Mutating an antibody Fv against a bS18 acetyltransferase

A tyrosine on a β-strand, two places along from a tryptophan, marked the binding site on the target, the [ribosomal protein bS18]-alanine N-acetyltransferase from Armatimonadota. The structures and binding effects described here, however plausible, were computed and not measured.

Target sequence: MAGYQVEPMLESHMAAVMELERICNPAPWSESSFQAELSNHQATYLVATHNTTLVGFAGYWSIIDEAHVTNIAVHPNHRRNGVGRLLMERILEAAKTTDHTCSTLEVRAGNVAAITLYEKLGFVRCGLRKGYYPKDKEDAVVMWLYGLT

Starting Fv: VH: DVQLQESGPSLVKPSQTLSLTCSVTGDFSYPDHWSWIRKFPGNRLEYMGFVRPDGHPKYNPSLKSRISITRDTSKNQYYLDLNSVTTEDTATYYCANRYDEYWGQGTLVTVSA VL: DIVLTQSPATLSVTPGNSVSLSCRASQSPSRILHWYQQKSHESPRLLIKYMNDLDSGIPSRFSGSGSGTDFTLSINSVETEDFGMYFCQQLNQSAATFGGGTKLEIK

Structure prediction before any mutation:
């Protein structure tokens, strides 16, 4: 992954995170919500940069021993460069080192590329949430990764 | 859509084991997490536990010495066993999936001599 | 364990008026707080997930808000089908816990 680095999300990243959130999420989180996540002891957020430019982020909430992925976003101009995989590997590594035994996420049922990536990481499909996404009412596939230890 | 139906006895004597079955039908192409919840007289709800798709159960610590949640995936059935019941275990028992919040209709179990 | 305290225990309202239901946590569940409705002789129904995400098919007159340990379910212009029990739930423990409920009834 030449030129890509992953580091903790900081307040200094917030303007770039908000820009990327607007691009990637039809129902974007507010800046105050992301700022609250930075002070949340149960939340872990990472950013991906390319030559110091923020190009992606991902995070999860810790629920007991479960890492619940809340966000994963990659700038459209950097998709298919392995950034999504890099972010997912790093958040799963962070969860593993902090004693999480499993992880879960929701993904758009039509996002075959993301589902394929998650399956290659060991996630399995474990349910369907009908009409989950607010604007277009797309279904979400629920996926779980067990044996994270 | 997914439908859940609880079945089992409506009356159990103290010190016995309460055993309930949850039968799941409908369009469920993937394994899910299946849980048991009970509602006591006076409308208090208690989450009892669930079983993961890999068969590993997770239990409410207050019940962990008495509870067993198991499954038979070939029948799409999930089971609750609650040992050593007392009259305080009288409740309406529900099965549900953990995250999609499909619920059964509930079954009233009375624990009485 | 996180103890959830709901208030008031009973809330009487004339249809068309707006109400707010309170759920207070003994310690923060972060955003992992849900709201359920249960009508007489029915199973609970999920209304709001993760504090403020309206579940699919739930009318927009329902909304959730809160921060820290204080959470609110709001119903704008209560309709007659809204009467029943309302529960908050947190999932930030090995087993979920529920609040004691608020009964919404006609005035």
């Amino acid at each position: 992954m030449a030129g890509y680095q992953v580091e903790p999300m900081l307040e200094s990243h917030m303007a770039a995170v908000m820009e990327l959130e607007r691009i990637c999420n039809p129902a974007p989180w507010s800046e105050s919500s992301f700022q609250a996540e930075l002070s949340n002891h149960q939340a872990t957020y990472l950013v991906a940069t390319h030559n110091t430019t923020l190009v992606g982020f991902a995070g999860y909430w810790s629920i007991i021993d479960e890492a619940h992925v809340t966000n994963i976003a990659v700038h459209p101009n950097h998709r298919r460069n392995g950034v999504g995989r890099l972010l997912m590997e790093r958040i799963l590594e962070a969860a593993k080192t902090t004693d999480h035994t499993c992880s879960t996420l929701e993904v758009r049922a039509g996002n075959v590329a993301a589902i394929t990536l998650y399956e290659k990481l060991g996630f399995v499909r474990c349910g369907l949430r009908k009409g989950y996404y607010p604007k277009d009412k797309e279904d979400a596939v629920v996926m779980w990764l067990y044996g994270l230890t | 859509d997914v439908q859940l139906q609880e079945s089992g006895p409506s009356l159990v004597k103290p010190s016995q084991t309460l055993s309930l079955t949850c039968s799941v039908t409908g369009d469920f192409s993937y394994p899910d997490h299946w849980s048991w919840i009970r509602k006591f007289p006076g409308n208090r709800l208690e989450y009892m536990g669930f079983v993961r798709p890999d068969g590993h159960p997770k239990y409410n610590p207050s019940l962990k010495s008495r509870i067993s949640i198991t499954r038979d995936t070939s029948k799409n059935q999930y089971y609750l066993d609650l040992n050593s019941v007392t009259t305080e275990d009288t409740a309406t028992y529900y099965c549900a999936n953990r995250y999609d919040e499909y619920w059964g209709q509930g079954t009233l179990v009375t624990v009485s001599a | 364990d996180i103890v959830l305290t709901q208030s008031p225990a009973t809330l009487s309202v004339t249809p068309g008026n707006s109400v707010s239901l309170s759920c207070r946590a003994s310690q923060s569940p972060s955003r992992i707080l849900h709201w359920y409705q249960q009508k007489s002789h029915e199973s609970p129904r999920l209304l709001i997930k993760y504090m403020n995400d309206l579940d699919s098919g739930i009318p927009s007159r329902f909304s959730g808000s809160g921060s820290g340990t204080d959470f609110t379910l709001s119903i704008n212009s209560v309709e007659t089908e809204d009467f029943g029990m309302y529960f908050c739930q947190q999932l930030n423990q090995s087993a979920a816990t529920f609040g004691g409920g608020t009964k919404l009834e006609i005035k």

HC and LC denote the binder's heavy and light chains, and residues without either label belong to the target. Numbering is sequential along each chain, with no antibody scheme.

In the starting model, HC H33, HC R52 and HC D54 gathered around that tyrosine, Y146. LC I32 lay against I63 and LC Y50 against W61, while salt bridges joined HC K58 to D65, HC R98 to E66 and LC R31 to E37. This design was the first reference, meaning the best design so far, from which each variant was made.

The binder bearing HC R52N + HC D54N was predicted to underperform the reference by a wide margin and was dropped. Both original CDR-H2 residues had rested against Y146. The variant could not be placed reliably on the target, so poorer coverage of that ring was only a possible explanation.

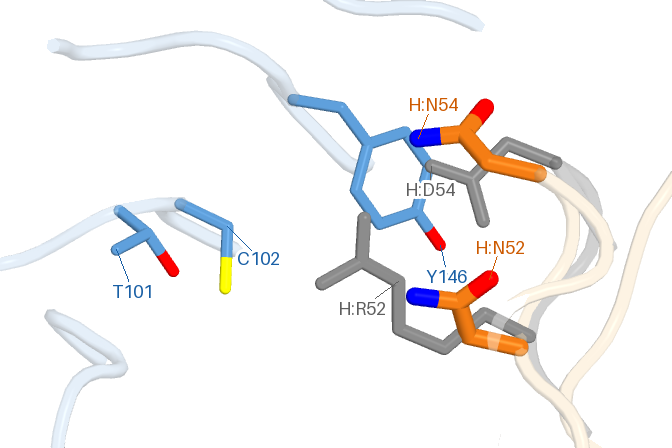
HC R52N + HC D54N laid onto the reference pose near T101, C102 and Y146, with old side chains gray, new ones orange and target residues blue. The close-ups each come from a single predicted structure, whose polar contacts are dashed; the text counts only contacts that most of the models share.

All told, the HC D54S + LC R31Y + LC K49V variant bound far more weakly in the prediction and was discarded. It replaced the aspartate beside Y146 and the arginine paired with E37, while framework residue LC K49 had made no consistent contact. No dependable pose emerged to show what the new residues did.

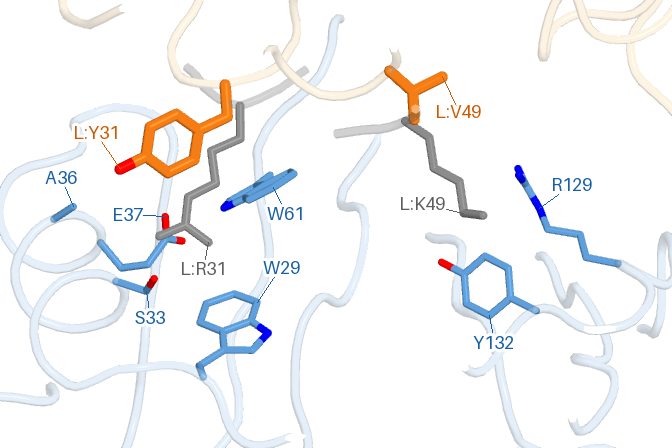
LC R31Y + LC K49V with W29, S33, A36, E37, W61, R129 and Y132.

The modelled interaction of the HC Y30F + HC R98Q + LC I32G variant lost strength, so the reference stood. In CDR-H1, HC Y30 had hydrogen-bonded to R125 and lain along R125, C126 and G127. The mutations removed its hydroxyl, the charge facing E66 and the side chain against I63. With the new pose uncertain, any of these could have mattered.

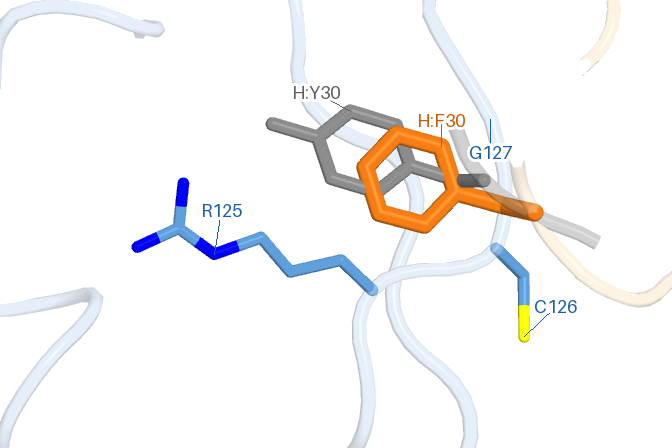
HC Y30F with R125, C126 and G127.

What LC S56Q + LC S94T did, basically, was leave predicted binding as it was, and neither was kept. The CDR-L2 glutamine grazed K130 and G131, where serine had lacked a stable partner, and the CDR-L3 threonine brushed I64 as before. LC K49 also came near the similarly positive R129. Both mutated positions seemed peripheral.

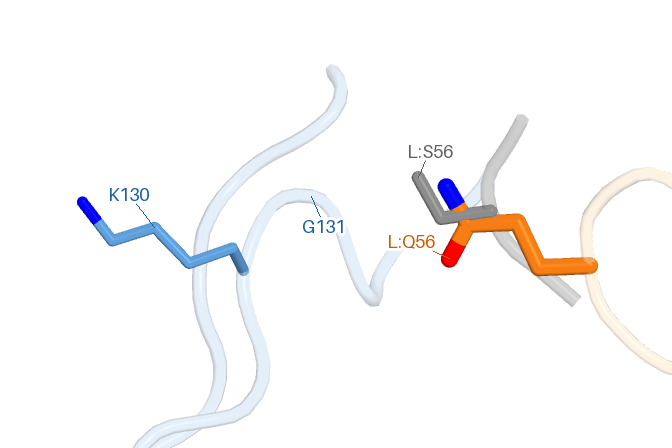
LC S56Q with K130 and G131.

The binder bearing HC Y99F + LC L91E + LC N92T outperformed the reference in the prediction and replaced it. The CDR-H3 tyrosine had leaned on R129, whereas phenylalanine also reached H68 and W144, perhaps because a ring without a hydroxyl settled better among aromatics. In CDR-L3, LC E91 skimmed I64 as well as I63, and LC T92 exchanged a hydrogen bond to Q42 for light contact with Q42, I63 and I64. HC P53 left C126. No mutation could be credited alone.

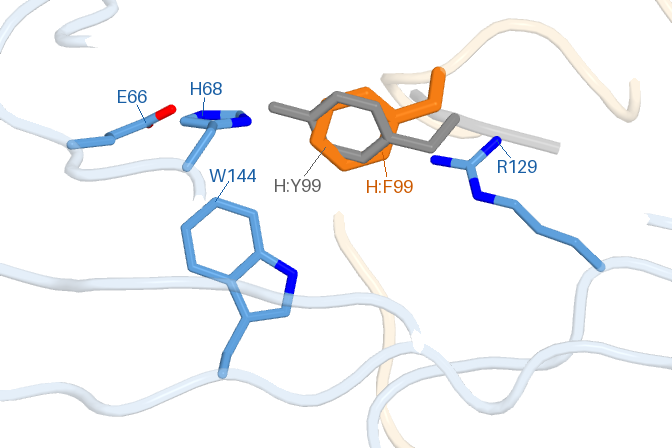
HC Y99F with E66, H68, R129 and W144.

All told, the HC P31R + LC S30G variant was predicted to bind about as well as the reference and was set aside. Arginine settled against C126, which proline had only grazed, but glycine gave up the CDR-L1 serine's hydrogen bond to N40. The gain and loss may have cancelled.

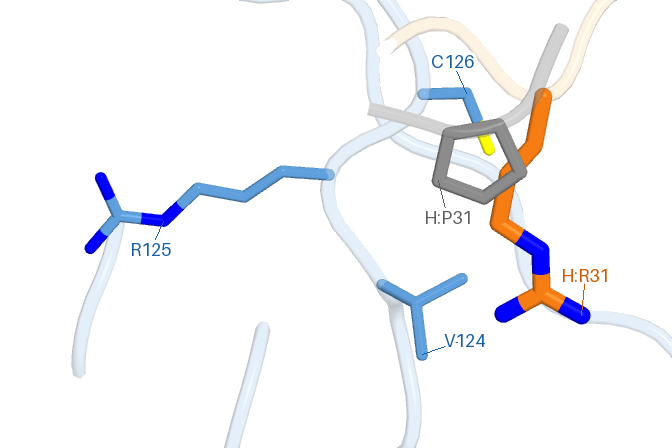
HC P31R with V124, R125 and C126.

The computed interaction of the HC Y30S + LC S30R variant lost a great deal of strength, and the pair was rejected. Tyrosine had covered R125, C126 and G127, while serine scarcely reached R125. LC R30 retained the hydrogen bond to N40 and added packing there, making the missing ring the likelier cause.

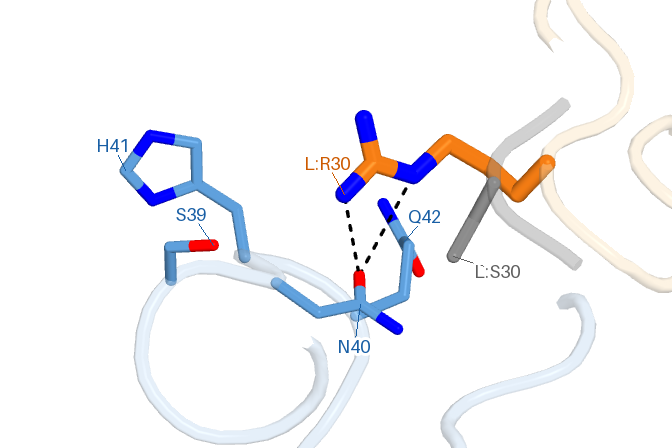
LC S30R with S39, N40, H41 and Q42.

What HC D32T + LC Y50D did was reduce predicted binding, leaving the reference in place. HC position 32 only brushed C126 with either residue. The CDR-L2 aspartate still met W61, but a small, charged group was probably a poorer partner for the indole than tyrosine's ring.

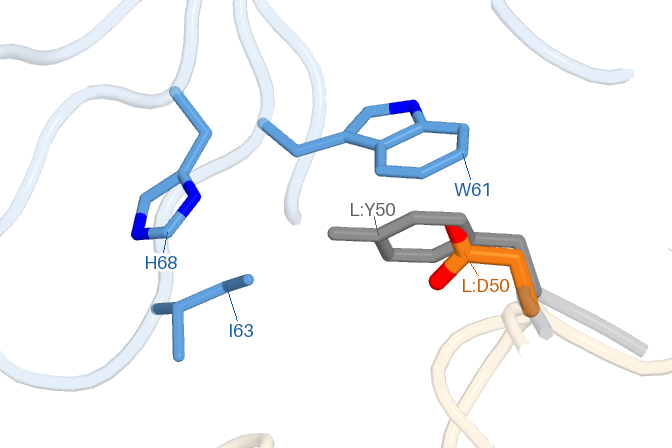
LC Y50D with W61, I63 and H68.

The binder bearing HC K58Y + HC E101D was predicted to outperform the reference, and both mutations were carried forward. The CDR-H2 tyrosine traded lysine's salt bridge with D65 for packing against I64. The shorter HC D101 let go of R129, and HC D100 took over that salt bridge. HC R52 gained a hydrogen bond to T101 and contact with C102, while HC Y30 slipped off R125. Covering the nonpolar I64 may have been worth more than the ion pair.

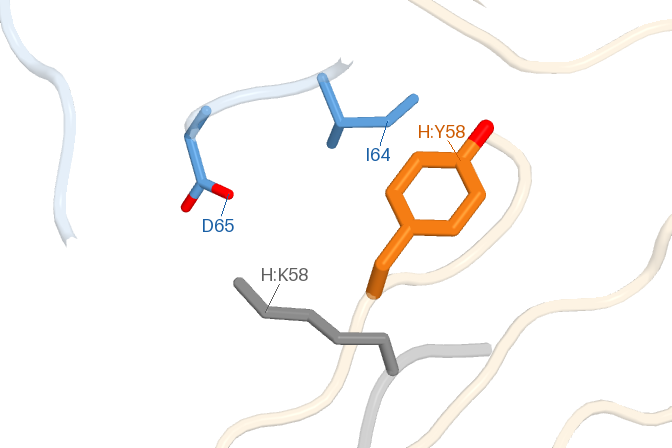
HC K58Y with I64 and D65.

All told, the HC R52Y + LC R31V variant bound more weakly in the model and was not kept. Tyrosine preserved contact with C102 and Y146 and added W144 and E66, hydrogen-bonding to E66 instead of T101. Valine sat against W61, as LC R31 by then did. HC H56 reached Y146 and LC K49 moved away from R129, but HC H33 lost its hydrogen bond to Y146. The added packing apparently did not make up for the displaced hydrogen bonds.

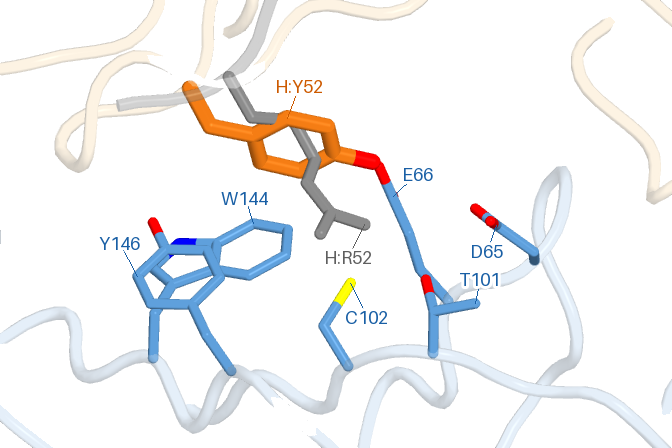
HC R52Y with D65, E66, T101, C102, W144 and Y146.

The predicted interaction of the LC Q93S + LC A96L variant gained strength, making it the new reference. Serine kept glutamine's faint contacts with Q42, S62 and I64 and shed those with T98 and H100. Leucine pressed against I64, which alanine had hardly reached, plausibly helping HC Y58 to bury it.

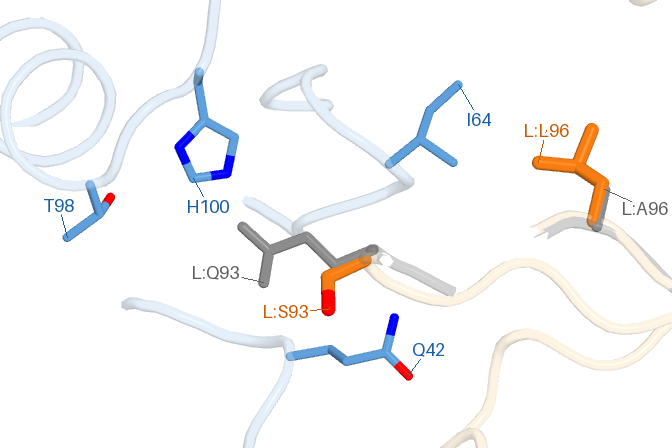
LC Q93S + LC A96L with Q42, I64, T98 and H100.

What HC P53L + HC Y58N did, basically, was reduce computed binding, so both were dropped. Leucine met Y146 as proline had, but asparagine largely lost the tyrosine's hold on I64, a likely cost. HC Y30 gained packing along C126, G127 and L128, while packing was lost between HC P31 and V142, HC R52 and C102, and LC S30 and N40.

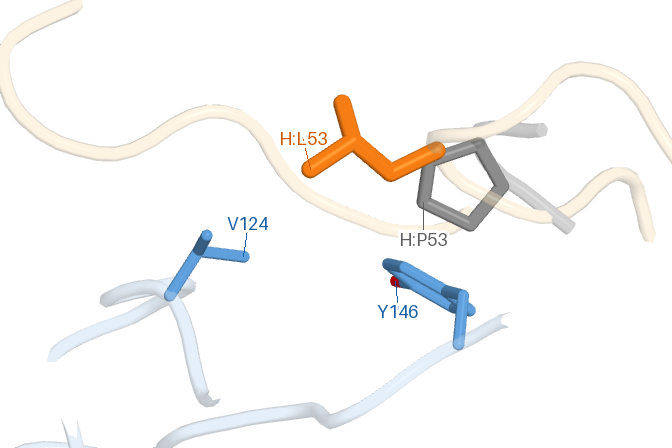
HC P53L with V124 and Y146.

The binder bearing HC D32E + LC I32L underperformed the reference in the prediction and was discarded. Neither acid engaged the target consistently. Leucine kept the isoleucine's contacts with W61 and I63 but missed Q42, and HC P31 came off V142. Isoleucine's branching may have fitted better, although the contact changes were modest.

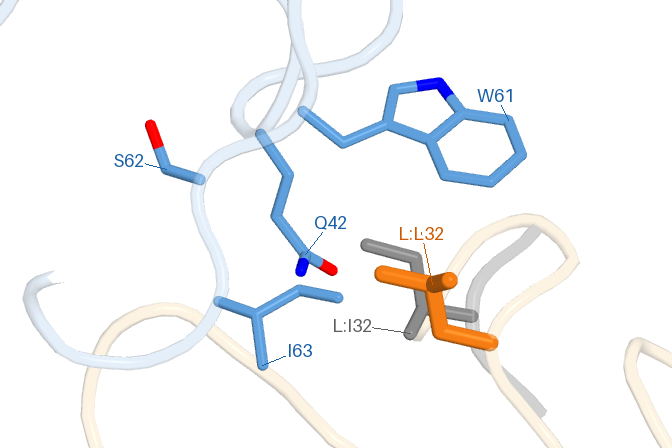
LC I32L with Q42, W61, S62 and I63.

All told, the HC H33D + LC P29V variant was predicted to bind more weakly, and the reference stayed. Histidine had rested on W144 and hydrogen-bonded to Y146. Aspartate did neither and placed a probably repulsive charge near E66. HC R52 switched from T101 to a salt bridge with E66, and LC V29 lost the proline's faint touch on Q42.

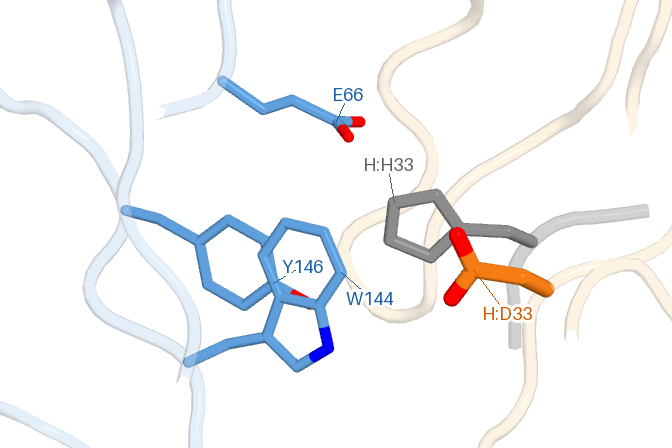
HC H33D with E66, W144 and Y146.

The modelled interaction of the HC Y30W + LC L96E variant lost strength against the reference and was not pursued. Tyrosine by then only skimmed C126, G127 and L128, and tryptophan skimmed C126 alone. Glutamate surrendered leucine's packing against I64, consistent with that residue preferring nonpolar neighbours. Also lost were the contacts of HC P31 with V142 and HC R52 with C102, and a backbone hydrogen bond between LC E91 and Q42.

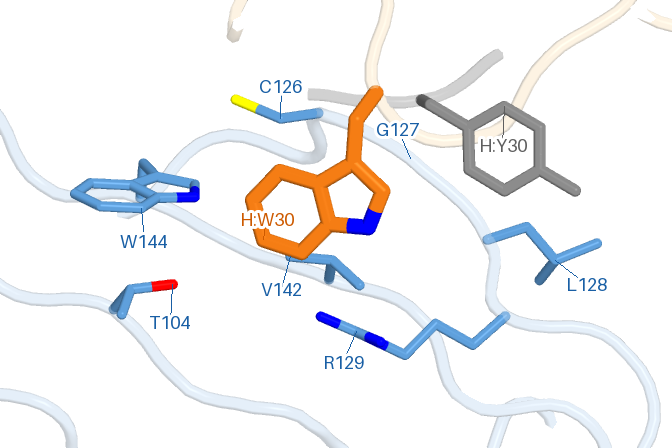
HC Y30W with T104, C126, G127, L128, R129, V142 and W144.

What HC Y30F + LC T92S did was boost predicted binding, and both were kept. Phenylalanine lightly touched C126 and G127 but no longer L128, and serine preserved threonine's backbone-to-backbone hydrogen bond with I64. These contacts did not explain the gain. HC Y30F had also appeared in an earlier losing variant, suggesting that its companions or the different background had mattered there.

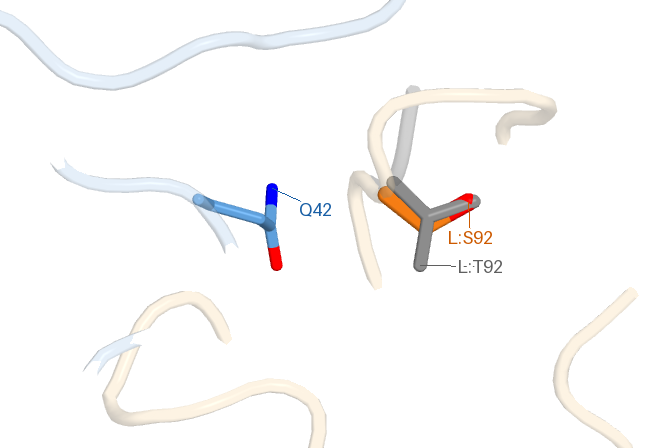
LC T92S with Q42.

This variant was the best overall and was predicted to bind far better than the start. It carried HC Y30F + HC K58Y + HC Y99F + HC E101D + LC L91E + LC N92S + LC Q93S + LC A96L.

Final Fv: VH: DVQLQESGPSLVKPSQTLSLTCSVTGDFSFPDHWSWIRKFPGNRLEYMGFVRPDGHPYYNPSLKSRISITRDTSKNQYYLDLNSVTTEDTATYYCANRFDDYWGQGTLVTVSA VL: DIVLTQSPATLSVTPGNSVSLSCRASQSPSRILHWYQQKSHESPRLLIKYMNDLDSGIPSRFSGSGSGTDFTLSINSVETEDFGMYFCQQESSSALTFGGGTKLEIK

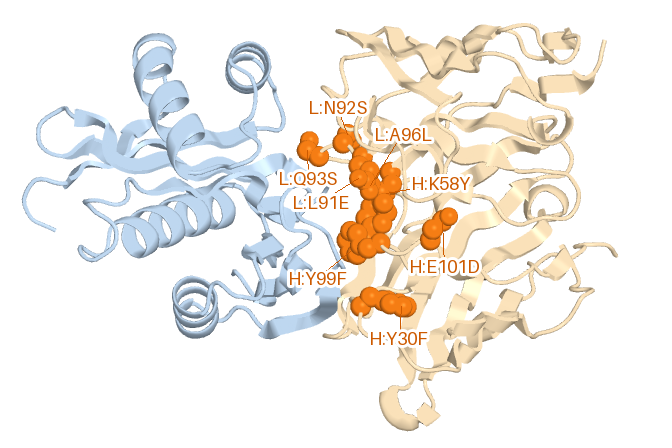
The final complex, with the target pale blue, the binder pale orange and side chains that differ from the start as orange spheres.

Because mutations always came in groups, preferences at single positions remained inferences. The predictions favored large nonpolar or aromatic side chains around I64, supplied by HC F50, HC Y58 and LC L96, alongside backbone hydrogen bonds linking LC S92 to I64 and LC E91 to Q42. Nearby, they favored aromatic LC Y50 against W61 and branched LC I32 across W61 and I63. Around W144 and Y146, they favored a mix of rings and polar groups: HC F99 on H68 and W144, HC H33 hydrogen-bonded to Y146, HC R52 spanning T101, C102 and Y146, and HC D54 beside Y146, with positive HC R98 paired with E66.

The predictions disfavored variants that put acids against W61, near E66 or at LC position 96, shrank the side chains covering I63 and I64, or replaced HC H33, HC R52 or HC D54. At HC position 30, they favored designs with phenylalanine or tyrosine over those with serine or tryptophan.